Probable cold shock protein A asks a binder to cover aromatic side chains exposed on its strands while accommodating the charged residues around them. Burying such rings is generally favorable, but taking water away from a charge is costly unless a polar partner replaces it.

Target sequence: MPQGTVKWFNAEKGFGFIAPEDGSADVFVHYTEIQGTGFRTLEENQKVEFEIGHSPKGPQATGVRSL

Starting antibody Fv: VH: QVQLPESGPRLVKPSETLSLTCSVSGEFSGVYLIIDTWIRQHPGKGLEWIGNIDDFLVTEYSPSLKTRLTISIDTSKNQFYLRLNSATAADTAVYYCARVGYGRDPITKELTKQVVWGQGTTVTVSS VL: DIVMTQSPLSLPVTPGEPASISCRSSQSVLLRPGLNFFDWYLQKPGQSPQLLIYLASNRASGVPDRFSGSGSGTYFTLKISRVEAEDVGVYYCMQSLSVPDTFGQGTKVEIK

Predicted structure:
């Protein structure tokens, strides 16, 4: 399972980027892909586990959960 | 080139629903997120954000309008819509649609933004 | 709501001379170092607005390099190094960090 660190996340607009721990390119994340209950948000430097999904616009993080 | 003509009735009676369509042609390149937005400009005044819907179908509405406001999208037609219930004279304005795209520069890795506005359509709310 | 306050509200200019517009926000629009959700738009006479500067300092595609943006947090500046006649219109600052998105009241730039 890919792991990474949240580079930044705009909680009001619901999007941001994850820096993968292997040093590969930053991955886009939309808040709808954050696992869990309640308000789905991420914090800068938060450690996460995720999958890389594909869309017509390119790769994005899916199934994002806190470590 | 991205273009966004607005369409809909230009005269709306008080208490009726103001309904507009934005038809989008062309595509942004290099974006990860598209946000489709409505903005209005009252006569002789500045710009007022109304709300938006993104391509994950998440909406945001101006708090002052949210009880009367619905924004929706039809991805198969590449159109998005404004519906403002219970119109009053205070809703008289030029209405713009705009498409916002966020992406990332492949060299600098920094966040990028593209914005294209429609030409605007005047809506008058009057009896 | 984040209130965006522009200065000046009216700016008569002479072609060939520099011009500067400022915008203050009532709250910070900085998400992290180097990332401000803040734009500049120009509405030329009879036209819809167009993006000039995105995220505080980046010129939008097709915008001449005489336009530059700077600032961070709560204070931002748009500069035109050498004003041309085609630069007339109303300039708006805008923040998109916090809902609702908000615009400044506009700065009307015109040839004197």
């Amino acid at each position: 399972m890919p792991q990474g660190t949240v580079k930044w996340f705009n909680a009001e607009k619901g999007f941001g980027f994850i820096a993968p721990e292997d040093g590969s390119a930053d991955v886009f994340v939309h808040y709808t892909e954050i696992q869990g209950t309640g308000f789905r948000t991420l914090e800068e430097n938060q450690k996460v586990e995720f999958e890389i999904g594909h869309s017509p616009k390119g790769p994005q993080a899916t199934g994002v959960r806190s470590l | 080139q991205v273009q966004l003509p607005e369409s809909g009735p230009r005269l709306v009676k008080p208490s009726e629903t103001l309904s507009l369509t934005c038809s989008v042609s062309g595509e942004f390149s290099g974006v990860y997120l598209i946000i489709d937005t409505w903005i209005r400009q009252h006569p002789g005044k500045g710009l007022e954000w109304i709300g938006n819907i993104d391509d994950f179908l998440v909406t945001e509405y101006s708090p002052s309008l949210k009880t009367r406001l619905t924004i929706s999208i039809d991805t198969s037609k590449n159109q998005f819509y404004l519906r403002l219930n219970s119109a009053t004279a205070a809703d008289t304005a030029v209405y713009y649609c705009a498409r916002v795209g966020y992406g990332r520069d492949p060299i600098t890795k920094e966040l990028t933004k593209q914005v294209v506005w429609g030409q605007g359509t005047t809506v008058t709310v009057s009896s | 709501d984040i209130v965006m306050t522009q200065s000046p509200l009216s700016l008569p200019v002479t072609p060939g001379e520099p011009a500067s517009i400022s915008c203050r926000s009532s709250q910070s629009v900085l998400l992290r170092p180097g990332l401000n959700f803040f734009d500049w738009y120009l509405q030329k006479p009879g036209q819809s607005p167009q993006l000039l500067i995105y995220l505080a300092s980046n010129r939008a595609s097709g915008v001449p390099d005489r336009f530059s943006g700077s600032g961070s947090g709560t204070y931002f500046t748009l500069k035109i190094s050498r004003v041309e006649a085609e630069d007339v219109g109303v300039y708006y600052c805008m923040q998109s960090l916090s809902v609702p998105d908000t615009f400044g009241q506009g700065t009307k730039v015109e040839i004197k």

All structures and binding outcomes here are computed predictions, not measurements. Numbering is sequential along each chain; binder residues are marked heavy or light, and the rest are the target's.

At the start, heavy Y32, L33 and F56 together cover target F15, F17, F28 and H30, while light L31, R32, L35 and F37 gather around target W8. Salt bridges reach target K13, D26, E44 and K57. This Fv is the first working design.

## Round 1: heavy 33

Predicted binding strength for the heavy L33P variant seems lower than for the working design. Proline still meets target F15 and F28, but heavy Y32 shifts from target F17 toward K57 and Q60, and light F37 leaves target N10 and F15. Proline's constrained backbone may reshape CDR-H1 and unsettle its neighbors. Leucine stays.

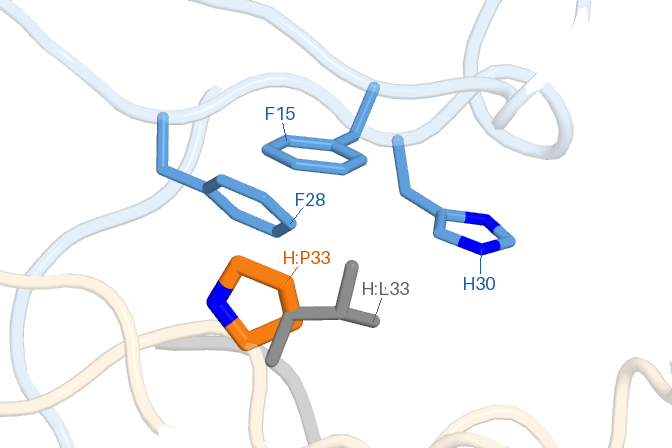
Heavy L33P near target F15, F28 and H30, with the old side chain gray, the new one orange and target residues blue. The close-ups each come from a single predicted structure, whose polar contacts are dashed; the discussion ignores those that don't recur across predictions.

## Round 2: heavy 32 and 55

Heavy Y32S/D55G is likely a setback. Serine in CDR-H1 reaches target F28 but not F17, and glycine in CDR-H2 gives up the salt bridge to target K57. Either loss could be responsible, and neither mutation is kept.

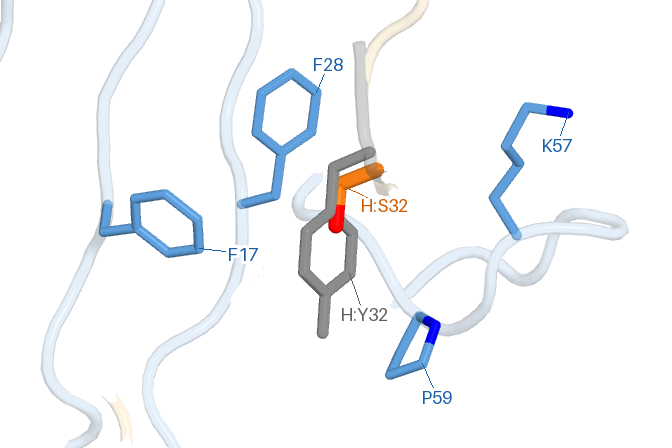
Heavy Y32S beside target F17, F28, K57 and P59.

## Round 3: heavy 33, light 96

Should the binder carry heavy L33T/light S96H, its affinity is predicted to fall sharply. Heavy L33 lies against target F15 and F28, while light S96 in CDR-L3 only grazes target N10 and K13. The variant cannot be placed reliably on the target, so no new contacts explain the result. The pair is dropped.

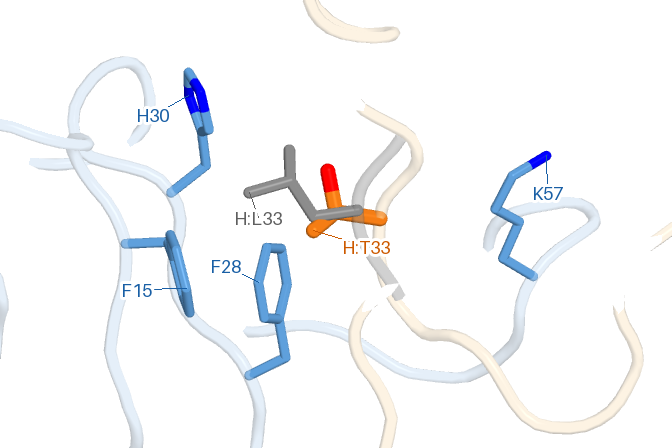
Heavy L33T with target F15, F28, H30 and K57.

## Round 4: heavy 56, light 97

The heavy F56Y/light L97F substitutions enhance predicted affinity. Tyrosine in CDR-H2 preserves the ring's contacts with target F28, H30 and Q60 and adds a hydrogen bond to Q60. Light 97, previously at the fringe, now makes a backbone hydrogen bond to target N10, and light S98 bonds to target E12.

These polar gains plausibly outweigh a lost bond between light R32 and the target K7 backbone, though neither mutation can be credited alone. Both enter the working design.

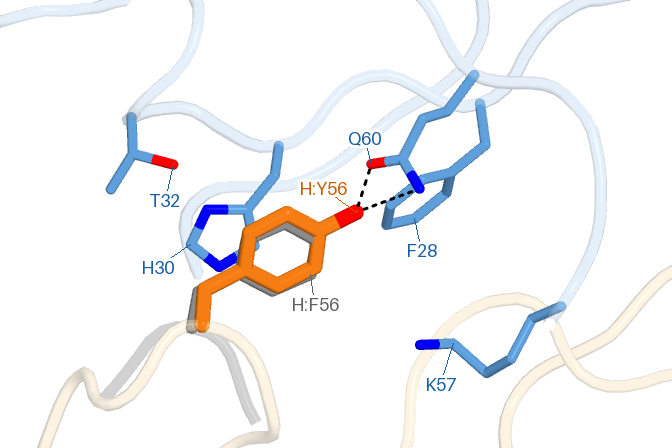
Heavy F56Y among target F28, H30, T32, K57 and Q60.

## Round 5: heavy 104, light 31

Modelled binding for heavy R104K/light L31H seems weaker than for the working design. Lysine in CDR-H3 retains the salt bridge to target D26. Histidine in CDR-L1 hydrogen-bonds to target N10 but loses F9, while light F97 loses its own bond to that asparagine and light F37 leaves target W8. The new bond may simply displace a better arrangement. Neither mutation is retained.

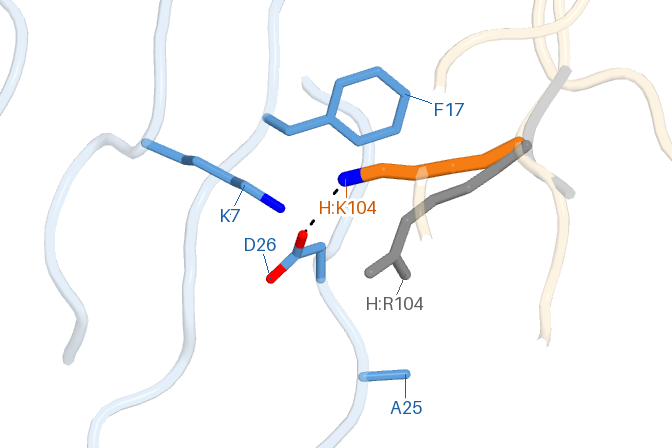
Heavy R104K near target K7, F17, A25 and D26.

## Round 6: light 37

Light F37V is likely a major setback. This CDR-L1 phenylalanine spans target W8 and F15, and with valine no dependable bound structure emerges. The short, branched side chain probably cannot fill the space between those rings. Phenylalanine stays.

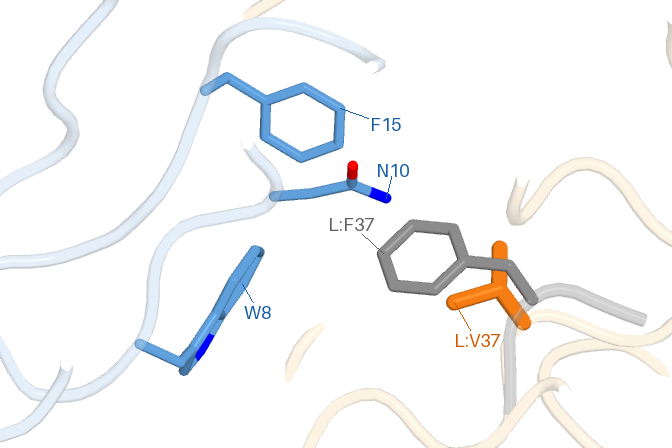
Light F37V with target W8, N10 and F15.

## Round 7: heavy 32 and 56

Should the binder carry heavy Y32E/Y56T, its affinity is expected to drop steeply. Glutamate keeps target F28 and gains a backbone hydrogen bond to Q60, but loses F17. Threonine touches only target H30, surrendering F28 and Q60. Thinner coverage of the aromatic face is a plausible cause, and both mutations are discarded.

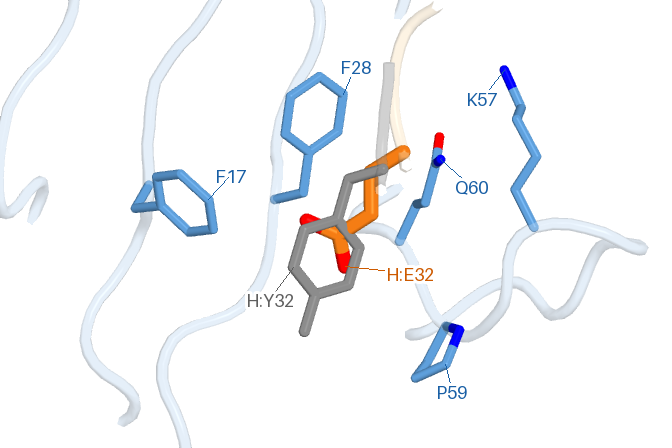
Heavy Y32E beside target F17, F28, K57 and Q60.

## Round 8: heavy 32

The heavy Y32D substitution enhances computed affinity and is carried forward. Aspartate contacts both target F17 and F28, as tyrosine does, so a ring appears unnecessary here. Heavy L111 now reaches target F17, and heavy R104 trades its salt bridge with target D26 for a bond to that residue's backbone, moving away from the like-charged K7. The benefit may come from these CDR-H3 adjustments, since the aspartate forms no salt bridge with the target.

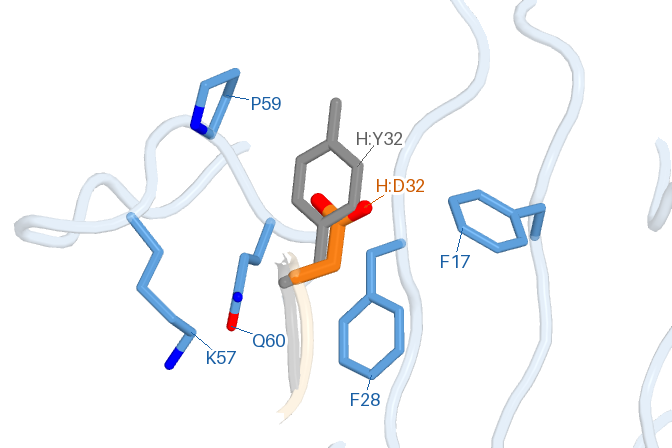
Heavy Y32D beside target F17, F28, K57 and Q60.

## Round 9: heavy 111, light 101

Predicted binding strength for heavy L111T/light D101G seems lower than for the working design. Threonine hydrogen-bonds to target W8 but no longer reaches F17, and glycine removes a CDR-L3 salt bridge to target K13. Light F37 also loses target F15. The added polar contact apparently fails to repay these losses, and the pair is set aside.

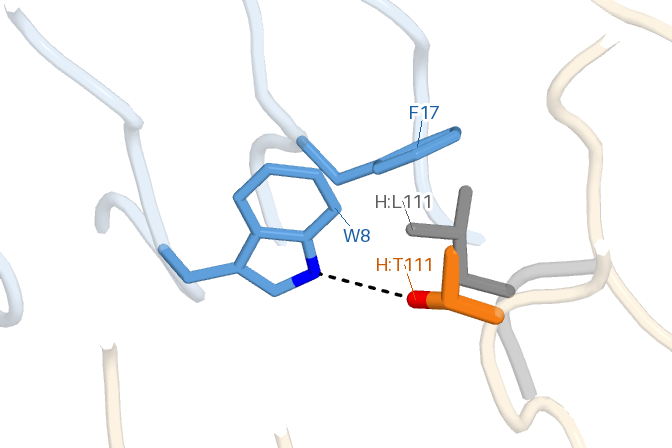
Heavy L111T with target W8 and F17.

## Round 10: heavy 104 and 109

Heavy R104L/K109G is likely an improvement. Leucine holds the contact with target F17 without arginine's bond to the D26 backbone. Glycine makes a backbone hydrogen bond to target K7, which the lysine only brushes. Less positive charge near target K7 and a more pliable CDR-H3 could both help, but their shares are unresolved. Both mutations join the working design.

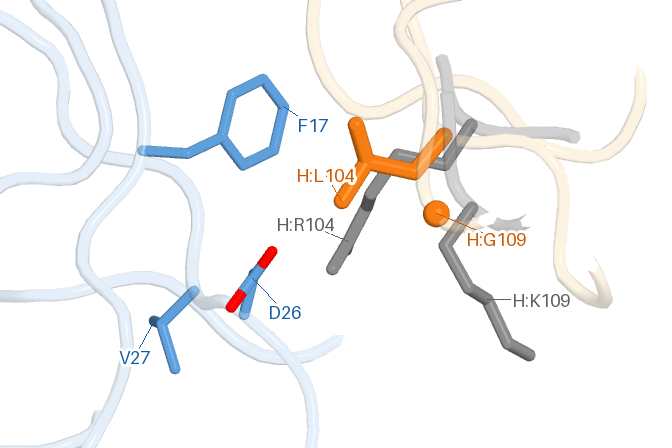
Heavy R104L/K109G with target F17, D26 and V27.

## Round 11: heavy 32, light 99

Should the binder carry heavy D32V/light V99N, its affinity is predicted to hold roughly steady. Valine covers target F17 and F28 as aspartate does, suggesting that fit matters more than charge there. Asparagine adds hydrogen bonds to target K13 and the E12 backbone, but heavy E60 loses its salt bridge to that lysine. The effects may cancel, and the working design stands.

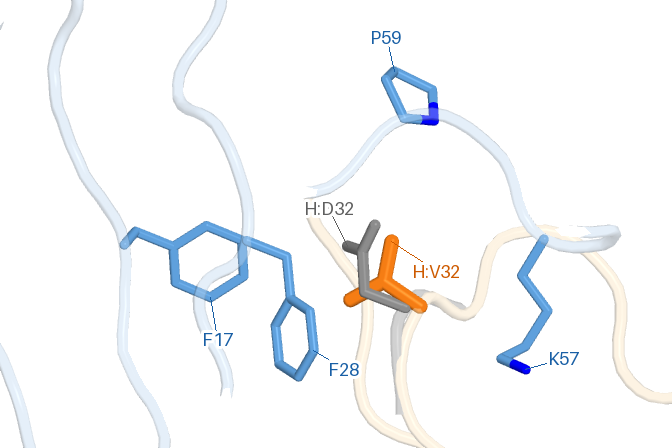
Heavy D32V near target F17, F28, K57 and P59.

## Round 12: light 99

The light V99M substitution is about neutral for modelled affinity. Valine rests against target K13 and makes a backbone hydrogen bond to E12, whereas methionine merely skims both. These CDR-L3 contacts therefore seem to contribute little on balance. Valine stays.

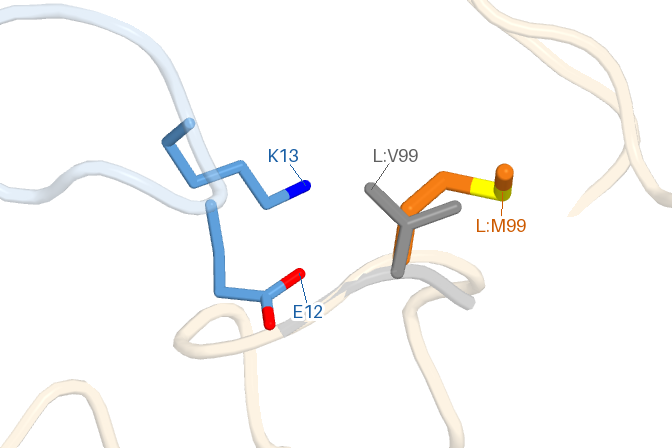
Light V99M beside target E12 and K13.

## Round 13: heavy 58, light 99

Computed binding for heavy V58Y/light V99D seems level with the working design. Tyrosine in CDR-H2 keeps target Y31 but loses H30. Aspartate gives up the backbone bond to target E12 and forms a salt bridge to K13 as heavy E60 loses its own, probably just an exchange of partners. Neither mutation is adopted.

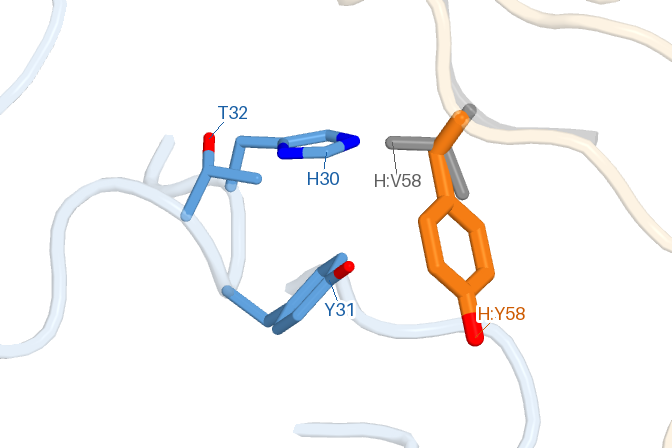
Heavy V58Y with target H30, Y31 and T32.

## Round 14: heavy 33, light 96

Heavy L33V/light S96Y is likely a setback. The shorter valine keeps target F28 but misses F15, while tyrosine, like serine, hardly engages target K13. Light F37 also loses target F15, and heavy Y56 sits less closely against target Q60. Uncovering target F15 is a plausible cause, though the pairing prevents certainty. Both are rejected.

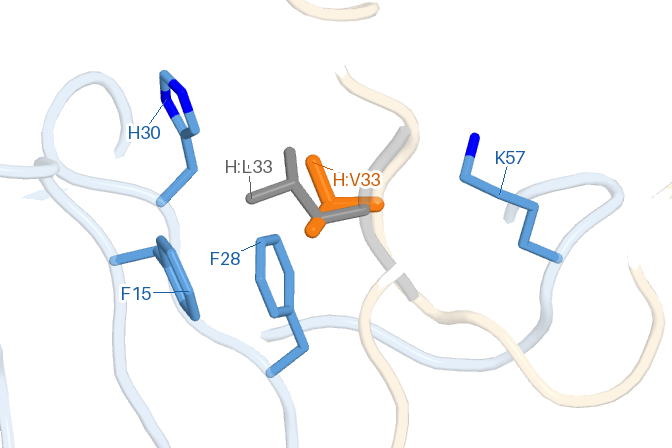
Heavy L33V near target F15, F28, H30 and K57.

## Round 15: heavy 54

Should the binder carry heavy D54L, its affinity is expected to fall a long way. Leucine replaces a hydrogen bond to target H30 with nonpolar contacts to F15 and H30. Nearby, heavy Y56 loses target F28, H30 and its hydrogen bond to Q60. Aspartate probably holds CDR-H2 where that tyrosine can engage, and it is retained.

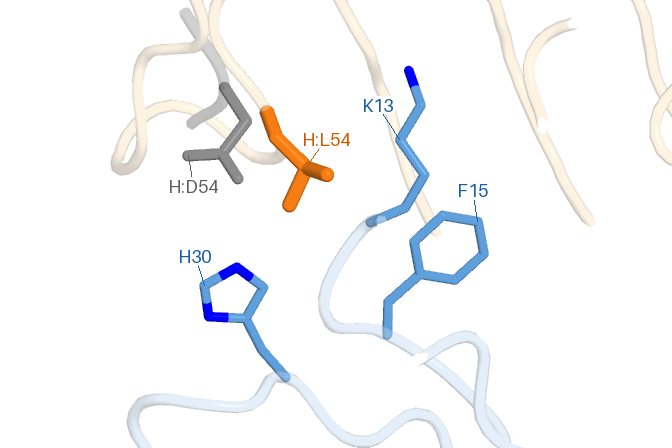
Heavy D54L with target K13, F15 and H30.

## The resulting design

The best design is the one from round 10, carrying heavy Y32D/F56Y/R104L/K109G and light L97F. It is predicted to bind far better than the start, with a confidently modelled interface.

Final sequence: VH: QVQLPESGPRLVKPSETLSLTCSVSGEFSGVDLIIDTWIRQHPGKGLEWIGNIDDYLVTEYSPSLKTRLTISIDTSKNQFYLRLNSATAADTAVYYCARVGYGLDPITGELTKQVVWGQGTTVTVSS VL: DIVMTQSPLSLPVTPGEPASISCRSSQSVLLRPGLNFFDWYLQKPGQSPQLLIYLASNRASGVPDRFSGSGSGTYFTLKISRVEAEDVGVYYCMQSFSVPDTFGQGTKVEIK

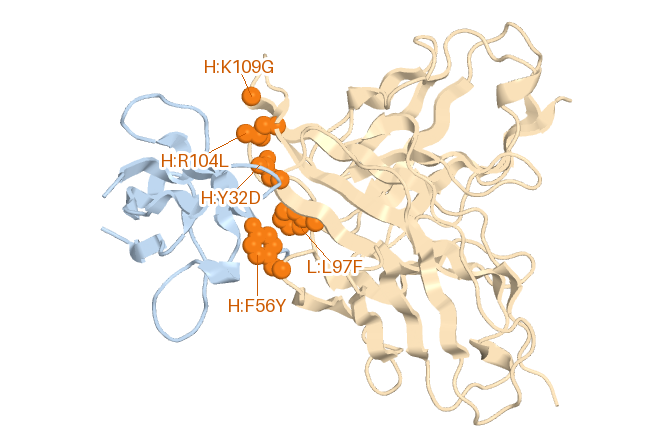
The whole final complex, with the target pale blue, the binder pale orange and side chains that differ from the start as orange spheres.

## What the target wants

The predictions favor continuous cover of the aromatic face: an aromatic ring at light 37 across target W8 and F15, leucine at heavy 33 across target F15 and F28, and leucines at heavy 104 and 111 against target F17. Heavy 32 accepts varied chemistry in designs where it touches both target F17 and F28, with aspartate preferred over tyrosine.

Among polar contacts, they favor heavy D54 bonded to target H30 and heavy Y56 to target Q60, with backbone bonds from heavy G109 and light F97. Acidic partners for target K13 and K57 look worth preserving. Several of these preferences rest on paired mutations; the support for light F37 and heavy D54 is more direct.

Light 99 is tolerant, but new partners there for target K13 bring no evident gain. The predictions argue against shrinking the side chains at light 37 or heavy 33, 56 and 111, placing proline at heavy 33, or trading the hydrogen bond at heavy 54 for hydrophobic bulk.